Engineer: The target is a DUF86 domain-containing protein from unclassified Nitrospirota.

Target sequence: MHKEINTEKINTLGKDLLDTVSELKSITKVAEEVFLKDRKNVYSLRYLLIEAVEAMANICNHILTRVTGQVPKGYPDCFEKLSDAKIITRKLSVNLKKLASLRNILIHKYWEIDDRKVFQSAKENMGDFEEFLNQLNKFVRKTLL

Starting binder: MKMTKEEVMEKIAEEIKENPKAFLIVRVDYDFNITAEELEKRVKGYKVDFYKNSNVFLITPIPQ

The predicted pose of the binder on its target:
Amino acid sequence: MHKEINTEKINTLGKDLLDTVSELKSITKVAEEVFLKDRKNVYSLRYLLIEAVEAMANICNHILTRVTGQVPKGYPDCFEKLSDAKIITRKLSVNLKKLASLRNILIHKYWEIDDRKVFQSAKENMGDFEEFLNQLNKFVRKTLL
Amino acid sequence: MKMTKEEVMEKIAEEIKENPKAFLIVRVDYDFNITAEELEKRVKGYKVDFYKNSNVFLITPIPQ
Repeated sequence: MHKEINTEKINTLGKDLLDTVSELKSITKVAEEVFLKDRKNVYSLRYLLIEAVEAMANICNHILTRVTGQVPKGYPDCFEKLSDAKIITRKLSVNLKKLASLRNILIHKYWEIDDRKVFQSAKENMGDFEEFLNQLNKFVRKTLL
Repeated sequence: MKMTKEEVMEKIAEEIKENPKAFLIVRVDYDFNITAEELEKRVKGYKVDFYKNSNVFLITPIPQ
């Protein structure tokens, strides 16, 4: 038994995530060496990555509580449960859990941050953000109404 | 198979009707020069945003 998905909330959250991903793609278009020369780029990237992961987790939490009645116990658990419910693929879930770990470092362990690795991770995982949006959109469109 | 610009916009409009309350993301992977304004005119009642960096249209219902 599940509650109705709030369509307007999902539409808003989806747009917010796409806005954030678009900006992430914009700031990472330059070569790594050019990127790292300006501390403003580095701080913007950290912030946008945190926002993107939080946006995905917010969407995940909304869907899980409404569709399965489950309450996730954190971001990695949220993505795992979404995969268990067949809303996203197992492969995507694994990659999103790695992004949740990155977010934790950016927020709580800033002294351990290697910004070269953060830039590399952002570029390598850019497809994961887009794939989450794709799988989310397919699920929402098939399930609503 | 080669679709015209109008055929592409019609297909998008048809997909919207399948679930009119949910957002739709359309990837732009063809050679047509469809603008967000043109598509918005075709899919009345919806806001169309073009995301150049992601090469997608985001189509959302306008609240009533």

Analyst: All structures and effects on binding here are computed, and none has been tested by experiment.

Engineer: The first candidate makes K21P and A22P in a binder loop. What do those residues do?

Analyst: Their backbones hydrogen-bond to target N11 and R141, respectively, and A22 also rests against R141. The pair is computed to be highly unfavorable, with no reliable bound arrangement. Proline lacks an amide hydrogen and restricts the backbone, which may disrupt this loop.

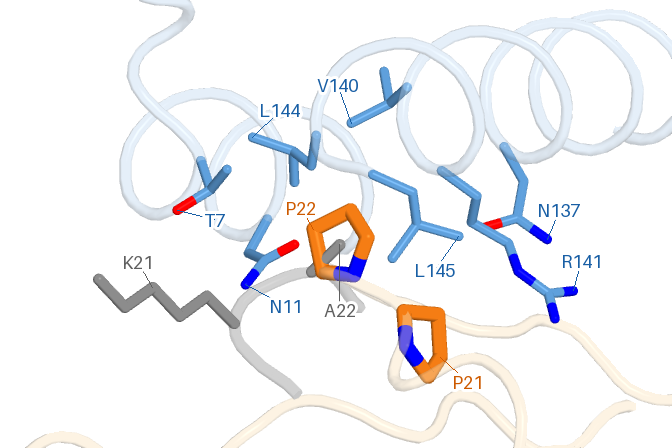
K21P and A22P near target N11 and R141, with old side chains gray, new ones orange and target residues blue. Here and below, any dashes link polar atoms that lie close in one sampled model; the text follows the consensus of the predictions, so the two can differ.

Engineer: What about A22I with L24Y? Both original residues lie against target R141.

Analyst: Predicted affinity decreases sharply. I22 meets target T7 and V140 instead, Y24 has no lasting partner, and binder E15 and N19 lose their hydrogen bonds to R141. The extra bulk probably unsettles the pocket around that arginine.

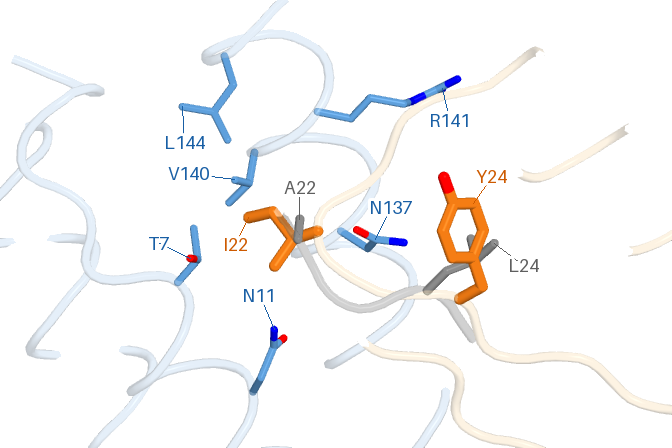
A22I and L24Y with target T7, V140 and R141.

Engineer: And R27Q with Y51S?

Analyst: Binder R27 grazes target N134, while Y51 hydrogen-bonds to K15 and D19 and covers L18 and S22. This candidate scores far below the parent and has no dependable placement. Serine seems too short to replace the ring and its distant hydroxyl.

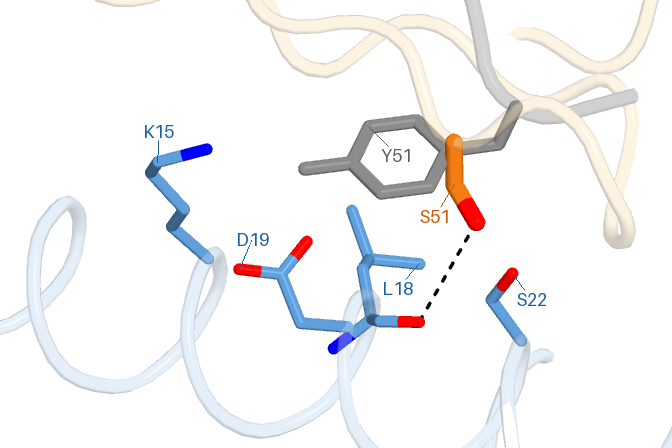
Y51S with target K15, L18, D19 and S22.

Engineer: Next come I25Y and L58F, on the binder's strands.

Analyst: I25 contacts target L133 and bonds to N137 through its backbone; L58 lies on K15 and L18. The candidate is more likely to bind, by the model, and becomes the parent. Y25 keeps its contacts and adds packing on L18, N134 and N137, while F58 extends over G14. The rings plausibly fill space around L18 and above the glycine, though their contributions can't be separated.

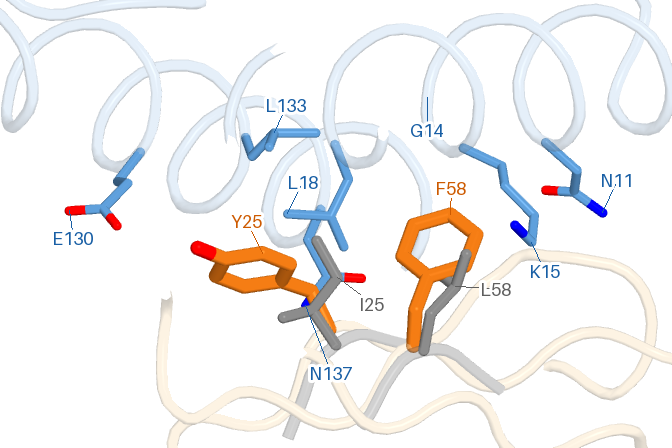
I25Y and L58F with target G14, L18, L133 and N137.

Engineer: How do E15M and F58Y compare? Binder E15 has a backbone bond to target R141, and F58 covers G14, K15 and L18.

Analyst: They score level with the parent, which stays. M15 keeps the backbone bond, suggesting that glutamate is dispensable. Y58 adds hydrogen bonds to the target backbone at N11 and K15, perhaps only repaying the cost of taking its hydroxyl out of water.

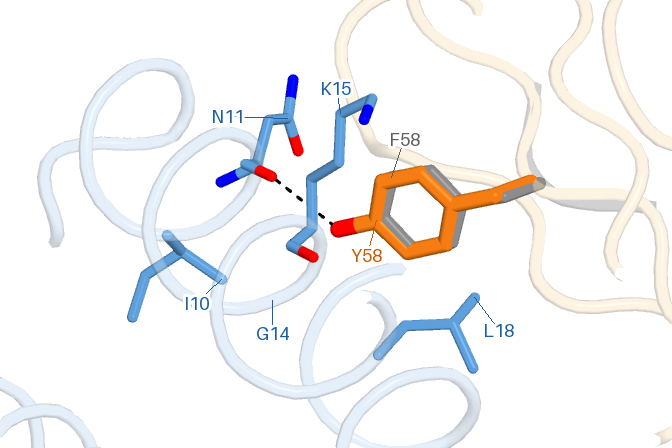
F58Y with target N11, G14, K15 and L18.

Engineer: Suppose the binder helix takes E15R and E18R.

Analyst: E15 has that bond to target R141, and E18 only brushes L145. The change is expected to hurt badly. Neither arginine makes a lasting contact, so the bond is gone. Positive charge near R141 may be repelled.

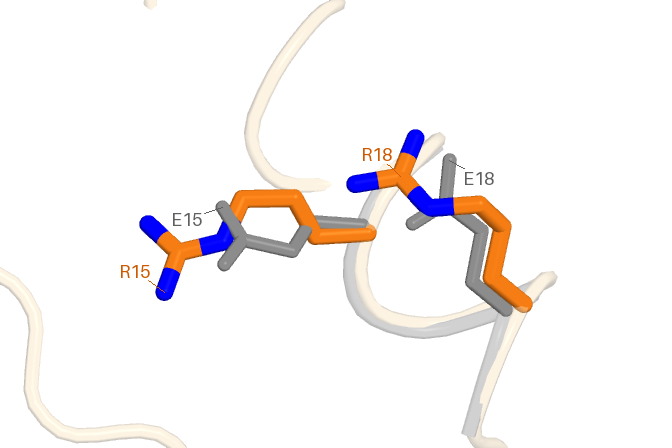
E15R and E18R, with the old binder overlaid on the new pose and no target residue close enough to draw.

Engineer: What if F58Y comes with F23L?

Analyst: Besides F58's patch around target G14, this involves F23, which sits among I10, N11, L136 and N137, with backbone bonds to N11 and R141. Predicted affinity decreases steeply. L23 keeps the bonds but no longer reaches L136 or N137. Y58 makes the contacts it made when tolerated earlier, so the smaller residue at 23 is the likelier cause.

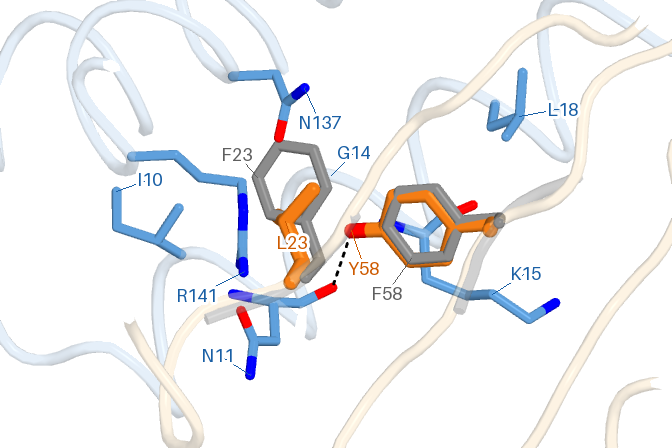
F23L and F58Y with target I10, N11, G14 and N137.

Engineer: Then N19F and S54W? Binder N19 hydrogen-bonds to target R141 and touches L145, and S54 bonds to E130.

Analyst: That candidate scores well below the parent, a large drop. W54 spreads over target V21, S22, K25, M126 and E130. F19 still touches R141 and L145, but both it and binder A22 lose their bonds to R141. The added surface apparently can't compensate.

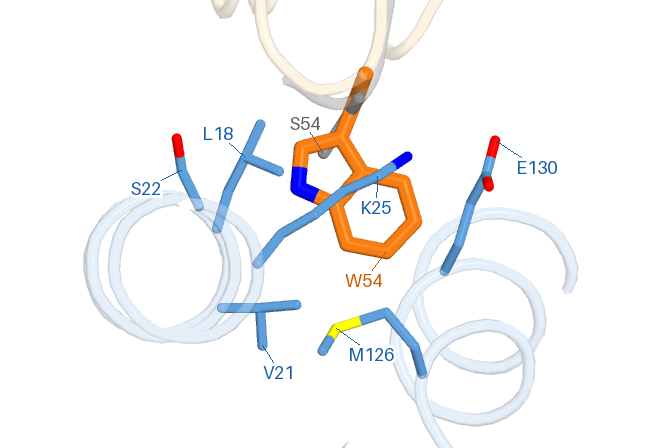
S54W with target V21, S22, K25, M126 and E130.

Engineer: Consider N19R with Y51F.

Analyst: Binder N19 holds target R141, and Y51 bonds to K15 and D19. The pair is computed to be very unfavorable, and no convincing complex emerges. Placing arginine beside arginine could be responsible, as could removing the tyrosine hydroxyl.

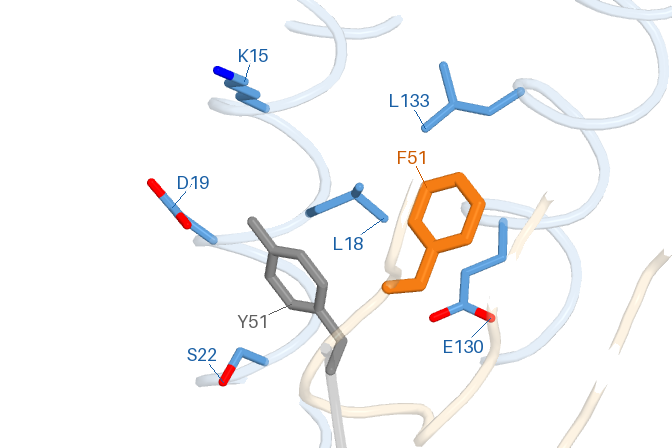
Y51F with target K15, L18, D19 and S22.

Engineer: What happens with K21E and F23I? Both binder backbones bond to target N11, and F23 fills the space by I10 and L136.

Analyst: Binding is far less likely, by the model, with no trustworthy placement. Isoleucine, like leucine, may underfill the ring's site, although the charge reversal at 21 could also matter.

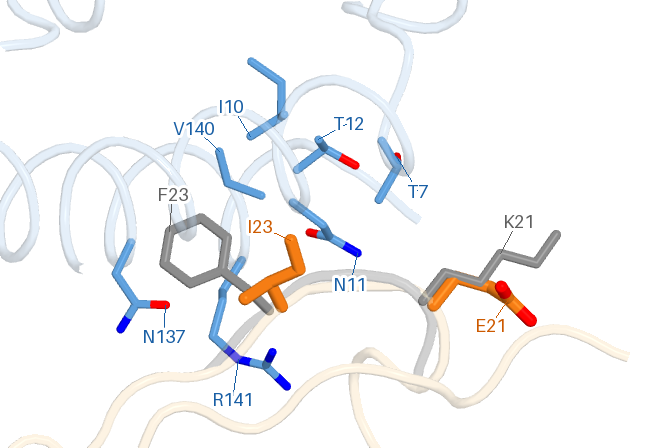
K21E and F23I, overlaid on the parent's pose, with target T7, I10, N11 and N137.

Engineer: And L24F with F58M?

Analyst: Binder L24 leans on target R141, and F58 on G14, K15 and L18. These are expected to hurt greatly, and the binding position becomes uncertain. Since leucine served at 58 initially, I suspect the ring at 24, as with L24Y, but neither replacement is isolated.

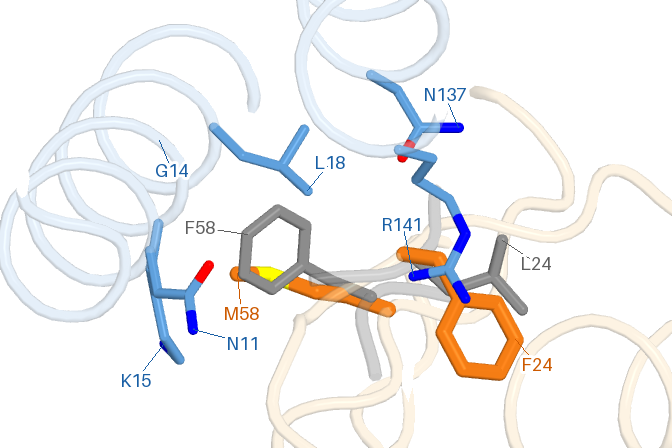
L24F and F58M, overlaid on the parent's pose, with target G14, L18 and R141.

Engineer: How about N19Y and R27H? Binder N19 bonds to target R141, while R27 now just skims E130.

Analyst: Predicted affinity decreases. H27 has no regular partner. Y19 lies against R141 and L145 without hydrogen bonding, and binder A22 loses its R141 bond. This echoes N19F, suggesting that a ring distorts the loop.

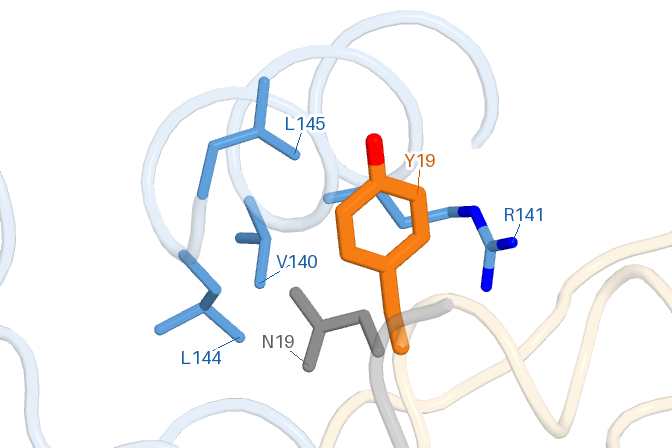
N19Y with target V140, R141, L144 and L145.

Engineer: Another candidate pairs N19V with Y30P.

Analyst: Binder N19 has those R141 bonds and touches target L145; Y30 makes no sustained target contact. The pair is computed to be favorable and is carried forward as the parent. V19 keeps the backbone bond to R141 and packs against L144 as well as L145, while binder I16 gains a backbone bond to R141. A compact hydrophobic side chain seems to suit these leucines. P30 stays off the target but might stiffen its loop, so the credit is unresolved.

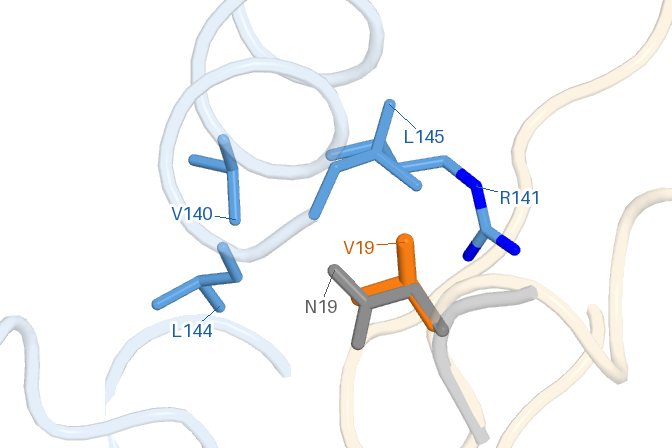
N19V with target V140, R141, L144 and L145.

Engineer: What do A22S and L24A do? Binder A22 bonds to target R141 through its backbone, and L24 packs against it.

Analyst: They score below the parent. Both new residues make only glancing contact, and binder V19 loses its R141 bond too. Leucine probably supports the arginine in a way alanine can't.

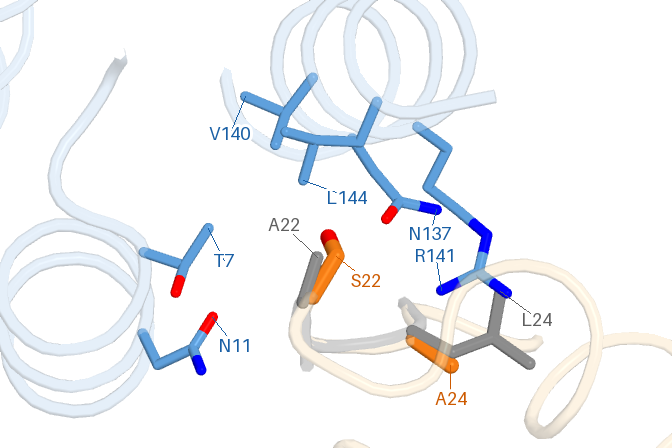
A22S and L24A with target N137, V140 and R141.

Engineer: And K17E with I34V, where neither binder residue consistently touches the target?

Analyst: Predicted affinity is essentially unchanged, and the parent is kept. The new residues also stay clear of the target, which likely explains it.

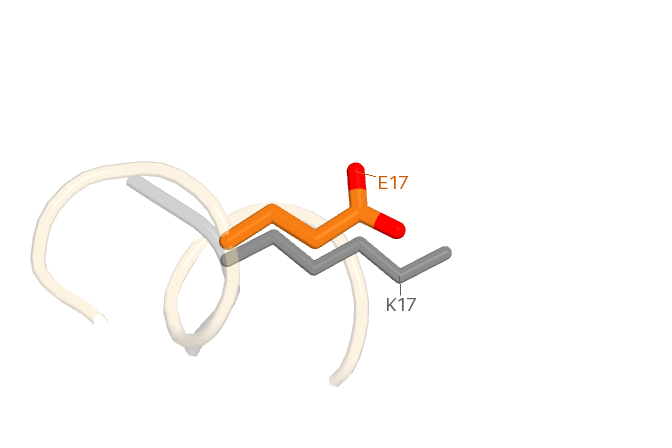
K17E, with no target residue near enough to draw.

Engineer: What of E18K and Y51W?

Analyst: Binder E18 brushes target L145, and Y51 bonds to K15 and D19. The candidate is less likely to bind, by the model. K18 remains peripheral. W51 covers the same patch but bonds to S22 instead, and binder Y25 loses contact with L18. Tyrosine's size and hydroxyl appear the better fit, though the added positive charge may contribute.

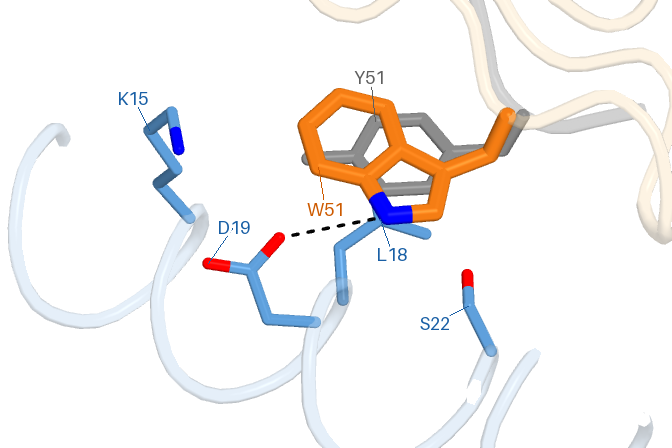
Y51W with target K15, L18, D19 and S22.

Engineer: Take I16W with F58D. Binder I16 has its backbone bond to target R141, and F58 covers G14, K15 and L18.

Analyst: It scores far below the parent, without a credible complex. Aspartate would put charge against L18, and tryptophan could crowd the binder's helix.

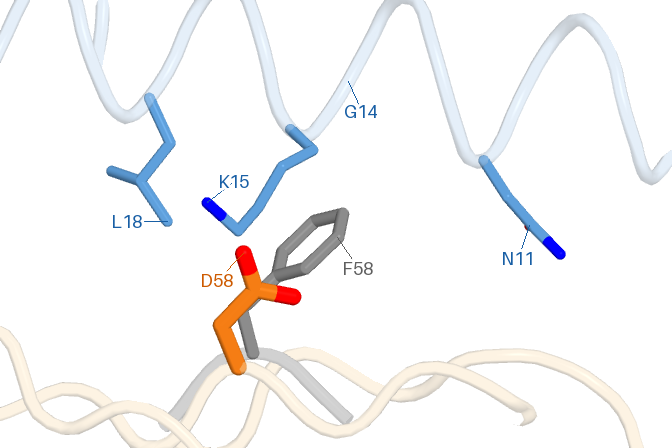
F58D, overlaid on the parent's pose, with target G14, K15 and L18.

Engineer: And N53W with F58Q?

Analyst: Binder N53 hydrogen-bonds to target K25 and K29, and F58 covers the same patch by L18. The pair is expected to hurt severely, leaving the placement unresolved. Tryptophan may fit poorly between the lysines, and glutamine gives up a hydrophobic face.

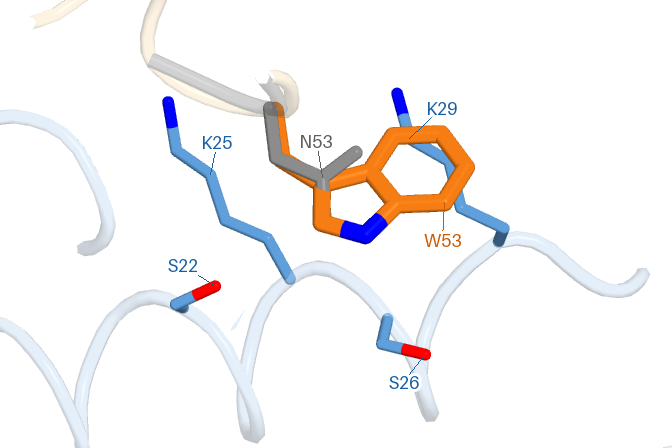
N53W with target S22, K25, S26 and K29.

Engineer: Which design comes out best, and what does this target want?

Analyst: The best carries I25Y, L58F, N19V and Y30P. It scores far above the start, with a confidently predicted interface.

Final binder: MKMTKEEVMEKIAEEIKEVPKAFLYVRVDPDFNITAEELEKRVKGYKVDFYKNSNVFFITPIPQ

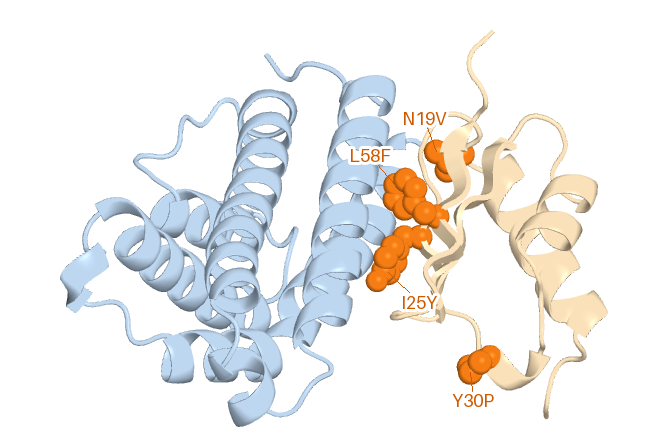
The final complex, with the target pale blue, the binder pale orange and side chains that differ from the start as orange spheres.

Analyst: The predictions favor a binder that surrounds target R141 with backbone hydrogen bonds, here from positions 15, 16, 19, 22 and 23. That goes with a compact residue such as valine at 19, alanine at 22 and leucine at 24. They also favor aromatic rings on the binder: F23 by target I10 and L136, Y25 between L18 and L133, phenylalanine or tyrosine at 58 over G14, and Y51 bonding to K15 and D19. Binder N53 and S54 supply polar contacts to target K25, K29 and E130.

Since the replacements come in pairs, the cautions are inferences: avoid prolines at 21 and 22, rings at 19 or 24, added positive charge near R141, smaller residues at 23 or 51, and aspartate or glutamine at 58.